Researcher: The target is a type II toxin-antitoxin system RelE/ParE family toxin from the PVC group.

Target sequence: MKRKITFYETAEGASPVEKFLRKQTVQVRKAVAAGFMHIQNDTNPEHLFRKMTATDGLWEIRIKQGGNIFRLLCFFHGSELIVVASGFQKKTQKTPRQEIKTAEARKKDYFRRQAQ

Starting nanobody, numbered sequentially along the chain: QVQLVESGGGLVQPGGSLRLSCAASGFTFSNYGMGWFRQDPGKEREFVAALNSRGGSTAYADSVKGRFTISRDNAKNTLYLQMNNPKPEDTAVYYCARGIGYQVFPDEYFYDYWGQGTQVTVSS

Predicted starting complex, target first:
């Protein structure tokens, strides 16, 4: 296993990604878990896990399930830890820019609190 | 070889207490979130409690909140479940499970290794 996945937590210990995943079906959660296992073992298809251009070092995990696309925005802490900052479903009415801003803000918050 | 071995199960009276232990070996215990699940015969496995790799973040099923406490001792590679005020509906086989990462995972699909289980029976 080459990498580890964890979820961003607020200062209060809440995990927005955990809340997002709890709202999804069992089939979606199974697909996300399988995707995480592939990424941790460096056996994922290229389209499953890609670096995002024009962002502050964000990466995207892309999960297809039941005709729907689920996206998880994440970032690296060092070379071996992947921190998942947010999750959303593609057919939501939110713009990708708002989701990128949220994930980048959580990345800043994460590293600020690690420095303390 | 990853191994998870549960112990401490048995018969307990309603309102008593019982402490389950899970001895972990074959991996760096402090790098993984851990969880407790339970299962009655003929039913699906049910989430009970989980905590992250450092022990600072926890989650509990609503049915056990306030009665059960999950904890870990990373120096001893051991996960615990303190069961206070158990009820007959808590009767089940209890399983220790290793999460796929550092985080709390309340869903069984995020756990990659499982113990053999220990029986807890709450007398009525």
């Amino acid at each position: 296993m080459k990498r580890k996945i964890t979820f961003y937590e607020t200062a209060e210990g809440a995990s927005p990604v955990e809340k997002f995943l709890r709202k999804q079906t069992v089939q979606v959660r199974k697909a996300v878990a399988a995707g995480f296992m592939h990424i941790q073992n460096d056996t994922n298809p290229e389209h499953l896990f890609r670096k995002m251009t024009a962002t502050d070092g964000l990466w995207e995990i892309r999960i297809k399930q039941g005709g729907n696309i689920f996206r998880l925005l994440c970032f690296f802490h060092g070379s071996e830890l992947i921190v998942v900052a947010s999750g959303f479903q593609k057919k939501t009415q939110k713009t990708p820019r708002q989701e990128i801003k949220t994930a980048e803000a959580r990345k800043k918050d994460y590293f600020r609190r690690q420095a303390q | 070889q990853v191994q998870l071995v549960e112990s401490g199960g048995g018969l307990v009276q309603p309102g008593g207490s019982l402490r389950l232990s899970c001895a972990a070996s074959g991996f760096t215990f402090s790098n993984y979130g851990m969880g407790w699940f339970r299962q009655d015969p003929g039913k699906e496995r049910e989430f009970v409690a989980a905590l992250n790799s450092r022990g600072g973040s926890t989650a509990y099923a609503d049915s056990v909140k306030g009665r059960f406490t999950i904890s870990r001792d990373n120096a001893k590679n051991t996960l615990y479940l303190q069961m206070n005020n158990p009820k007959p509906e808590d009767t089940a086989v209890y399983y220790c499970a290793r999460g796929i990462g550092y985080q709390v995972f309340p869903d069984e699909y995020f756990y990659d290794y499982w113990g053999q289980g220990t029986q807890v029976t709450v007398s009525s």

Modeller: All structures and binding outcomes here are computed rather than measured.

Researcher: The first step is Y109L, in the binder's CDR3 loop, where Tyr109 rests against the target's Val26 and Lys30. What happens?

Modeller: Predicted binding is weaker. Leucine keeps Lys30 but loses Val26, probably because it is too short to span both helix residues as the ring does. The starting design remains the best design so far.

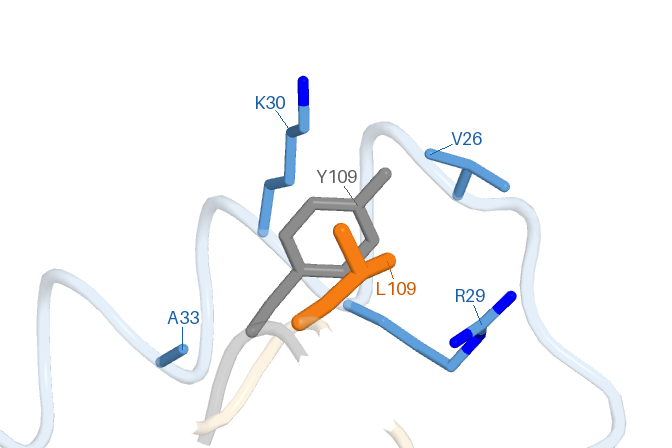
Y109L near the target's Val26 and Lys30, with the old side chain gray, the new one orange and target residues blue. In every panel, a dashed line is a polar contact in that particular model; the text follows the consensus of the predictions, so the two can differ.

Researcher: What about G101N with V104I, both in CDR3? Gly101 only grazes the target's Lys4, Ile5 and Gln40, and Val104 grazes its Glu18.

Modeller: The pair weakens predicted binding and is dropped. Asn101 hydrogen-bonds to the target's Gln40 and Ile5 backbone, while Ile104 finds no lasting partner. The binder's Gln103 trades the target's Phe7 and Glu9 for Thr6, suggesting a shifted loop, but neither swap can be singled out.

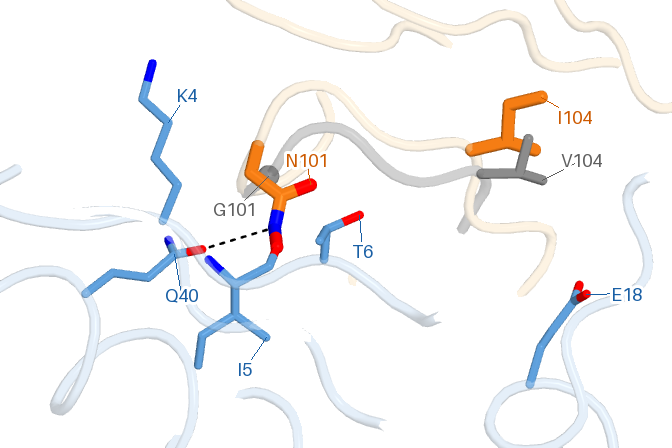
G101N and V104I with the target's Ile5, Glu18 and Gln40.

Researcher: And G101S alone, at that lightly touching glycine?

Modeller: Predicted binding is about the same, so glycine stays. Serine hydrogen-bonds to the backbone of the target's Ile5. It apparently fits, though the bond may only replace one made with water.

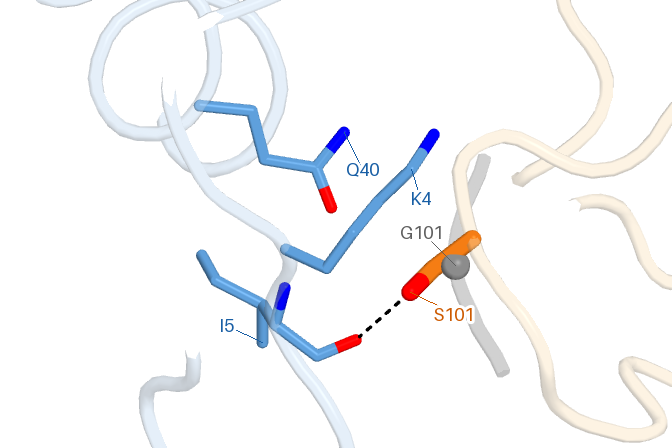
G101S beside the target's Lys4, Ile5 and Gln40.

Researcher: Next come N31T and F110Q. Asn31 in CDR1 brushes the target's Lys4, and Phe110 in CDR3 lies against its Val32, Ala33 and Phe36.

Modeller: Predicted binding is much weaker, and both are discarded. The binder can't be placed reliably, so there are no new contacts to describe. A polar amide plausibly suits that hydrophobic patch poorly, although the threonine may contribute too.

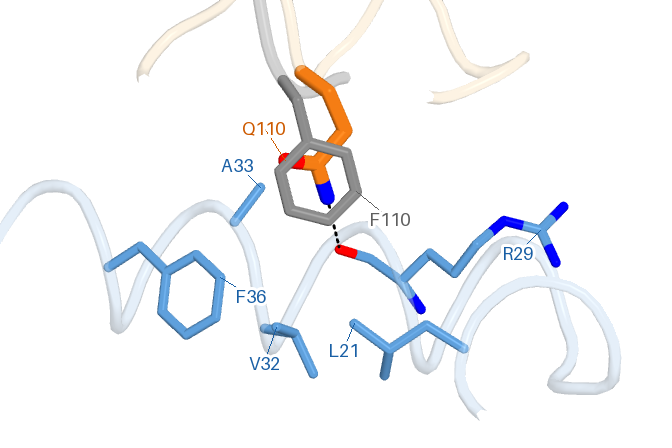
F110Q among the target's Val32, Ala33 and Phe36.

Researcher: What does E108Q do? Glu108 is in CDR3 but has no persistent contact with the target.

Modeller: It leaves predicted binding essentially unchanged and isn't kept. Glutamine also stays clear of the target, so the charge here seems to matter little.

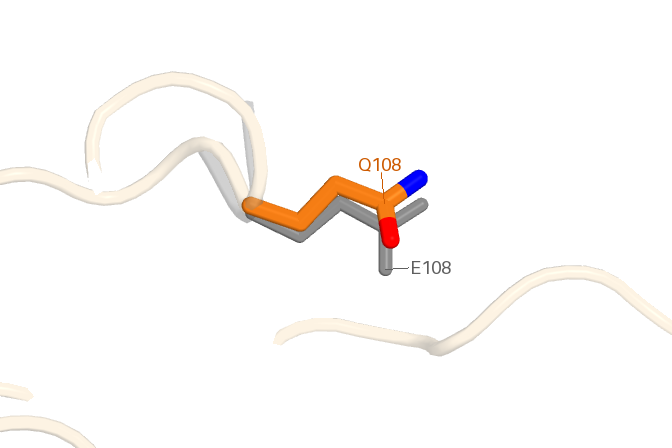
E108Q, with no target residue close enough to draw.

Researcher: How about F110Y, adding a hydroxyl to the ring that meets the target's Val32, Ala33 and Phe36?

Modeller: Predicted binding comes out weaker, so phenylalanine stays. The modelled arrangement is again uncertain. My inference is that this nonpolar surface offers the hydroxyl too little room or no hydrogen-bond partner.

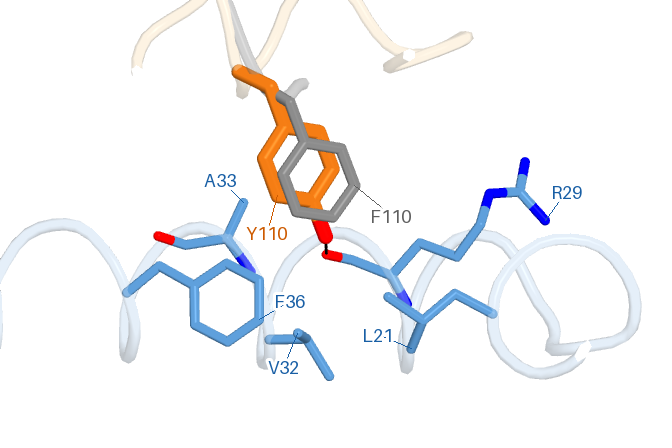
F110Y by the target's Val32, Ala33 and Phe36.

Researcher: Now G101S is paired with P106W in CDR3. Gly101 skims the target's Lys4, Ile5 and Gln40, and Pro106 touches its Arg22.

Modeller: Predicted binding is much stronger, making this the best design so far. Ser101 bonds to the target's Ile5 backbone, and Trp106 spreads across its Glu18, Arg22 and Arg29. The binder's Phe110 also gains the target's Leu21. Since serine alone changed little, tryptophan probably supplies most of the gain: its broad, electron-rich ring suits arginine side chains.

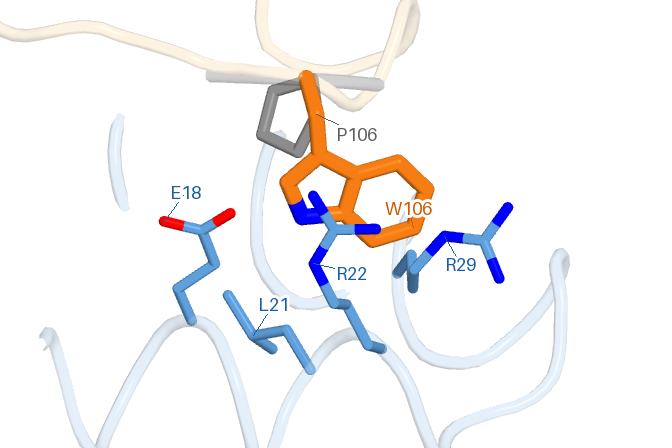
P106W with the target's Glu18, Leu21, Arg22 and Arg29.

Researcher: On that design, what about I100M with D112L, both in CDR3? Ile100 contacts the target's Phe36 and Met37, and its backbone bonds to Gln40. Asp112 also touches Met37.

Modeller: Together they give weaker predicted binding, and neither is kept. Met100 reaches the target's Ile5, Phe7 and Phe36 but gives up Met37 and Gln40, while Leu112 makes only glancing contact. The binder's Trp106 and Asp107 both lose packing against the target's Arg29. The loop may be displaced, by either swap or both.

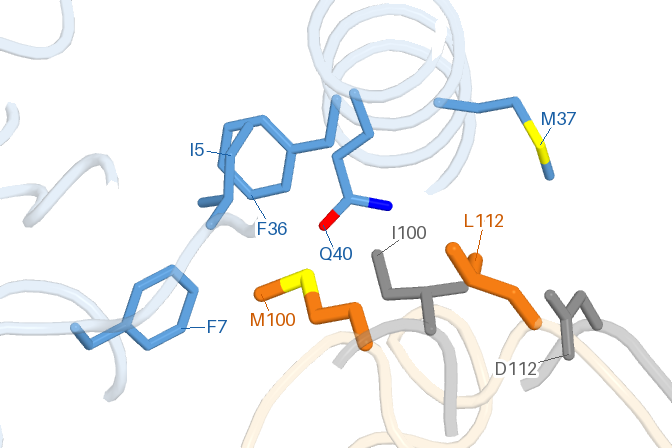
I100M and D112L near the target's Phe7, Phe36, Met37 and Gln40.

Researcher: Consider W106M with Y109H. Trp106 covers the target's Glu18, Arg22 and Arg29, and Tyr109 spans its Val26 and Lys30.

Modeller: Here predicted binding is far weaker, so both original rings stay. Met106 holds only Arg22, and His109 only Lys30. Each smaller side chain covers less of the target's helical surface, which likely explains the loss, though their shares can't be separated.

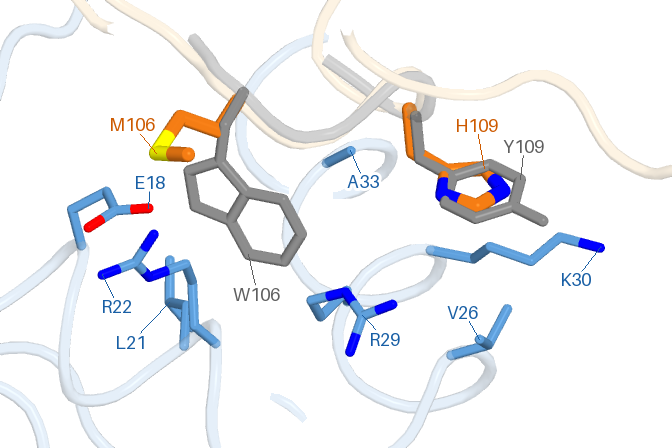
Y109H and W106M facing the target's Glu18, Arg22, Val26, Arg29 and Lys30.

Researcher: What does E108Q do with Ser101 and Trp106 in place? The binder's Glu108 still has no regular partner.

Modeller: Again, predicted binding hardly moves, and glutamate stays. Glutamine makes no lasting contact either, consistent with a position outside the interface.

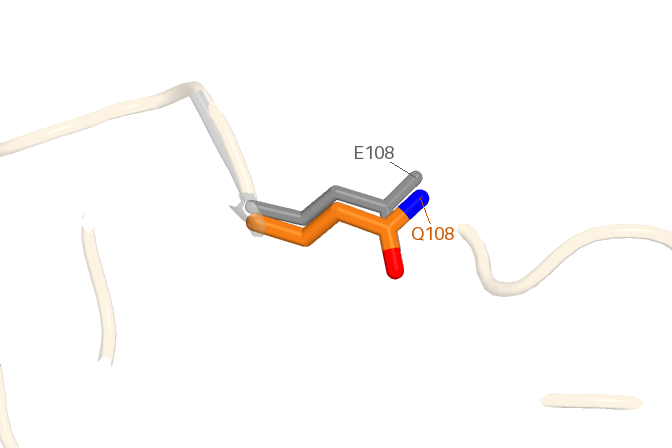
E108Q, with no target residue within drawing range.

Researcher: The next step is Q103Y in CDR3. Gln103 lies along the target's Thr6 and Phe7, hydrogen-bonding to Thr6 and the Phe7 backbone.

Modeller: Predicted binding is stronger, and this becomes the best design so far. Tyrosine gives up those bonds but lies over the target's Thr6, Phe7 and Glu9 and hydrogen-bonds to its Glu18. The binder's Phe105 also picks up Glu18 and Leu21. A flat ring probably covers this strand better than a flexible amide.

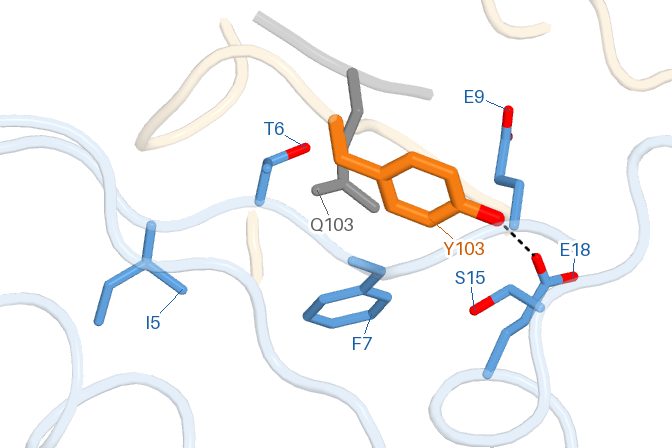
Q103Y with the target's Thr6, Phe7, Glu9 and Glu18.

Researcher: And F105Y? Phe105, in CDR3, now sits between the target's Phe7, Glu18 and Leu21.

Modeller: That makes predicted binding much weaker and is set aside. Tyrosine retains only Phe7. The space between strand and helix seems too snug or too nonpolar for a hydroxyl, which may push the ring away from the helix.

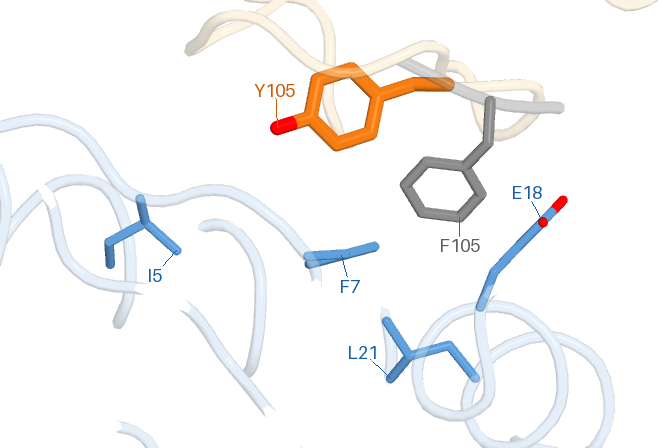
F105Y among the target's Phe7, Glu18 and Leu21.

Researcher: What about S101Q, replacing the serine that bonds to the target's Ile5 backbone?

Modeller: Predicted binding is far weaker, so serine stays. Glutamine loses that bond and merely brushes the target's Ile5, Thr6, Phe7 and Gln40. The binder's Tyr103 also loses its bond to Glu18. Because glycine manages without a side-chain bond, crowding is the likelier cause.

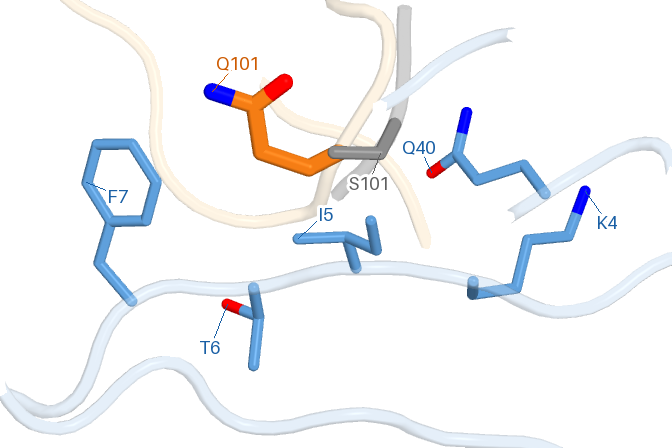
S101Q beside the target's Ile5, Thr6, Phe7 and Gln40.

Researcher: How does Y103K fare? Tyr103 covers the target's Thr6, Phe7 and Glu9 and bonds to its Glu18.

Modeller: Much weaker predicted binding follows, and tyrosine stays. Lysine keeps Phe7 and forms a salt bridge with Glu9, but loses Thr6 and Glu18, while the binder's Phe110 loses the target's Leu21. A charge pair, probably exposed to water, seems a poor substitute for the ring's packing.

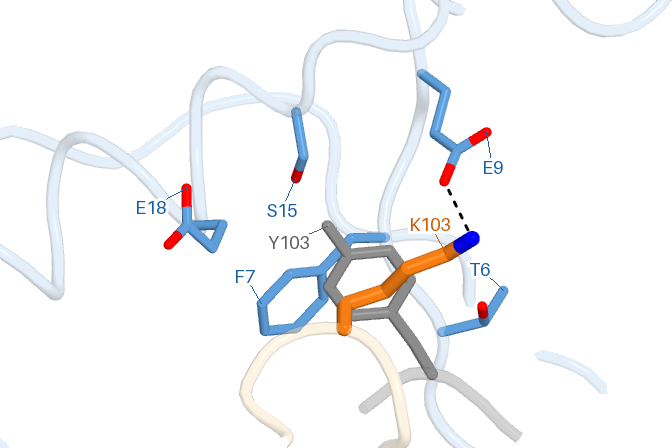
Y103K near the target's Thr6, Phe7, Glu9 and Glu18.

Researcher: Now Y102S with W106Y. Tyr102 in CDR3 leans on the target's Lys4 and Leu81. Trp106 contacts its Glu18, Leu21, Arg22 and Arg29, with a hydrogen bond to Glu18.

Modeller: With these, predicted binding is far weaker, and neither carries forward. Ser102 just grazes Lys4, and Tyr106 keeps only Glu18, through packing and a backbone bond. The binder's Tyr103 and Phe105 lose helix contacts too. Reduced aromatic coverage is a plausible cause, but I can't assign it to one swap.

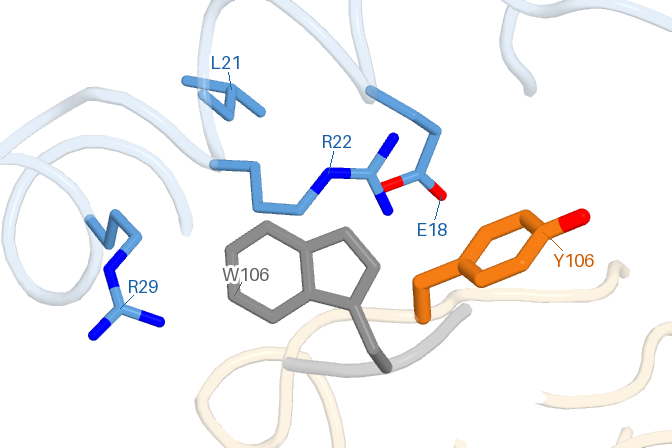
W106Y against the target's Glu18, Leu21, Arg22 and Arg29.

Researcher: What about Y103F? It removes the hydroxyl from the tyrosine that bonds to the target's Glu18 and covers Thr6, Phe7 and Glu9.

Modeller: Predicted binding holds about level, so tyrosine is retained. Phenylalanine lies on the target's Ile5, Thr6 and Phe7 without the Glu18 bond. Together with the glutamine and lysine results, this suggests that the ring matters more than its hydroxyl.

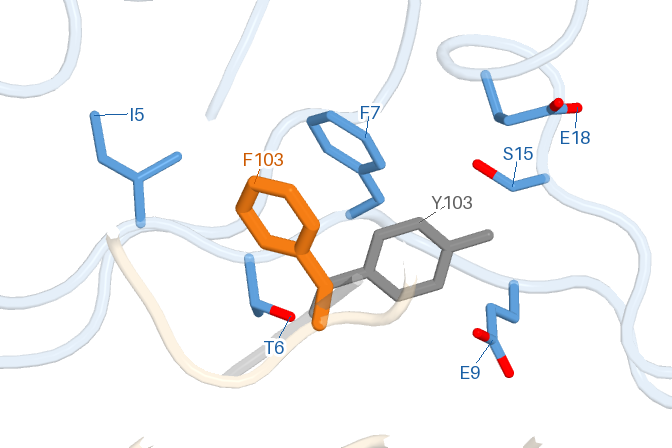
Y103F with the target's Ile5, Thr6, Phe7 and Glu18.

Researcher: And S101K, at the serine bonded to the target's Ile5 backbone?

Modeller: Predicted binding is much weaker, and the swap is dropped. No dependable complex emerges, so the reason is tentative. Lysine, like glutamine, is probably too long, and its charge may be unwelcome near the target's Lys4.

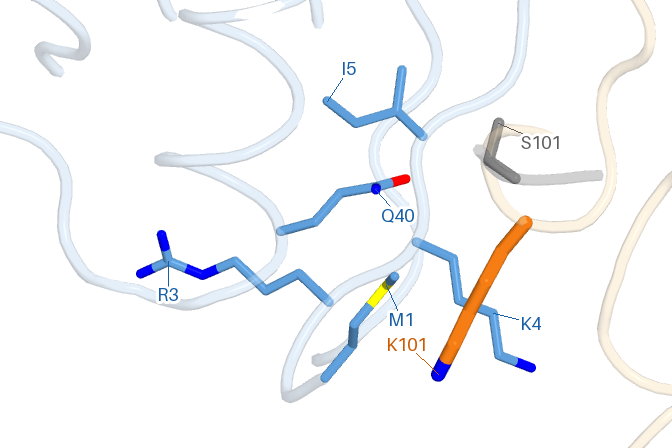
S101K near the target's Arg3, Lys4, Ile5 and Gln40.

Researcher: What happens with F110I? Phe110 now meets the target's Leu21, Arg29, Val32, Ala33 and Phe36.

Modeller: The result is far weaker predicted binding, with the binder's placement uncertain, so phenylalanine stays. Being hydrophobic evidently isn't enough. Short, branched isoleucine probably can't fill a site that suits a flat, nonpolar ring.

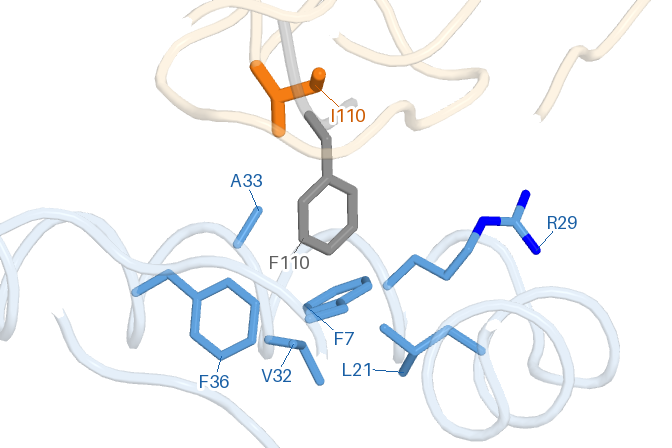
F110I among the target's Leu21, Arg29, Val32, Ala33 and Phe36.

Researcher: Then Y32D, in CDR1, where Tyr32 touches and hydrogen-bonds to the target's Lys4?

Modeller: Predicted binding is stronger, and the swap is kept. Aspartate forms a salt bridge with Lys4, and that charge match likely helps. The hydrogen bond to the target's Ile5 backbone also passes from the binder's Ser101 to the backbone of Tyr102, so closer pairing with the strand may contribute.

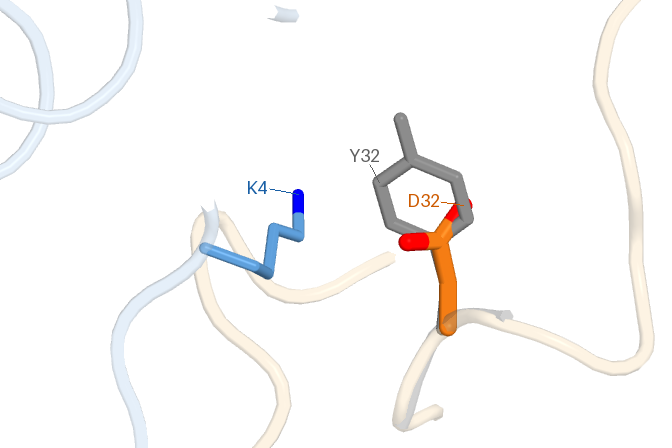
Y32D beside the target's Lys4.

Researcher: Which design is best overall?

Modeller: The one carrying Y32D, G101S, Q103Y and P106W. Its predicted binding is much stronger than the starting design's, and its interface is modelled with confidence.

Final sequence: QVQLVESGGGLVQPGGSLRLSCAASGFTFSNDGMGWFRQDPGKEREFVAALNSRGGSTAYADSVKGRFTISRDNAKNTLYLQMNNPKPEDTAVYYCARGISYYVFWDEYFYDYWGQGTQVTVSS

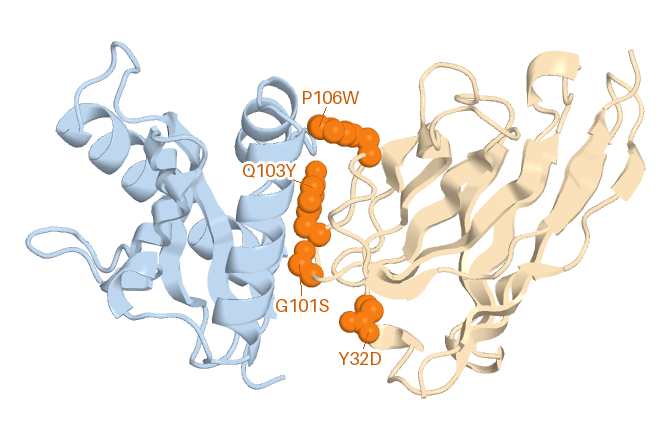
The whole final complex, with the target pale blue, the binder pale orange and side chains that differ from the start as orange spheres.

Researcher: So what does this target want from a binder?

Modeller: The predictions favor an aromatic-rich CDR3 spanning the target's first strand and the neighbouring helical surface. On the helices, they favor the binder's Trp106 across Glu18, Leu21, Arg22 and Arg29, its Tyr109 over Val26 and Lys30, and its Phe110 against Val32, Ala33 and Phe36. The binder's Phe105 fits between the target's Phe7 and Leu21.

Along the strand, they favor a small residue at binder position 101, tyrosine or phenylalanine at 103, and aspartate at 32 facing the target's Lys4. The binder's Ile100 and Tyr102 also carry contacts, though they were only changed in pairs, and its Asp107, never varied, forms a salt bridge with the target's Arg29. Binder position 108 seems indifferent to glutamate or glutamine.

The predictions argue against long side chains at 101, lysine at 103, added hydroxyls at 105 or 110, and smaller replacements for the rings at 106, 109 and 110. A new hydrogen bond or salt bridge appears to be worth little when it costs that close packing.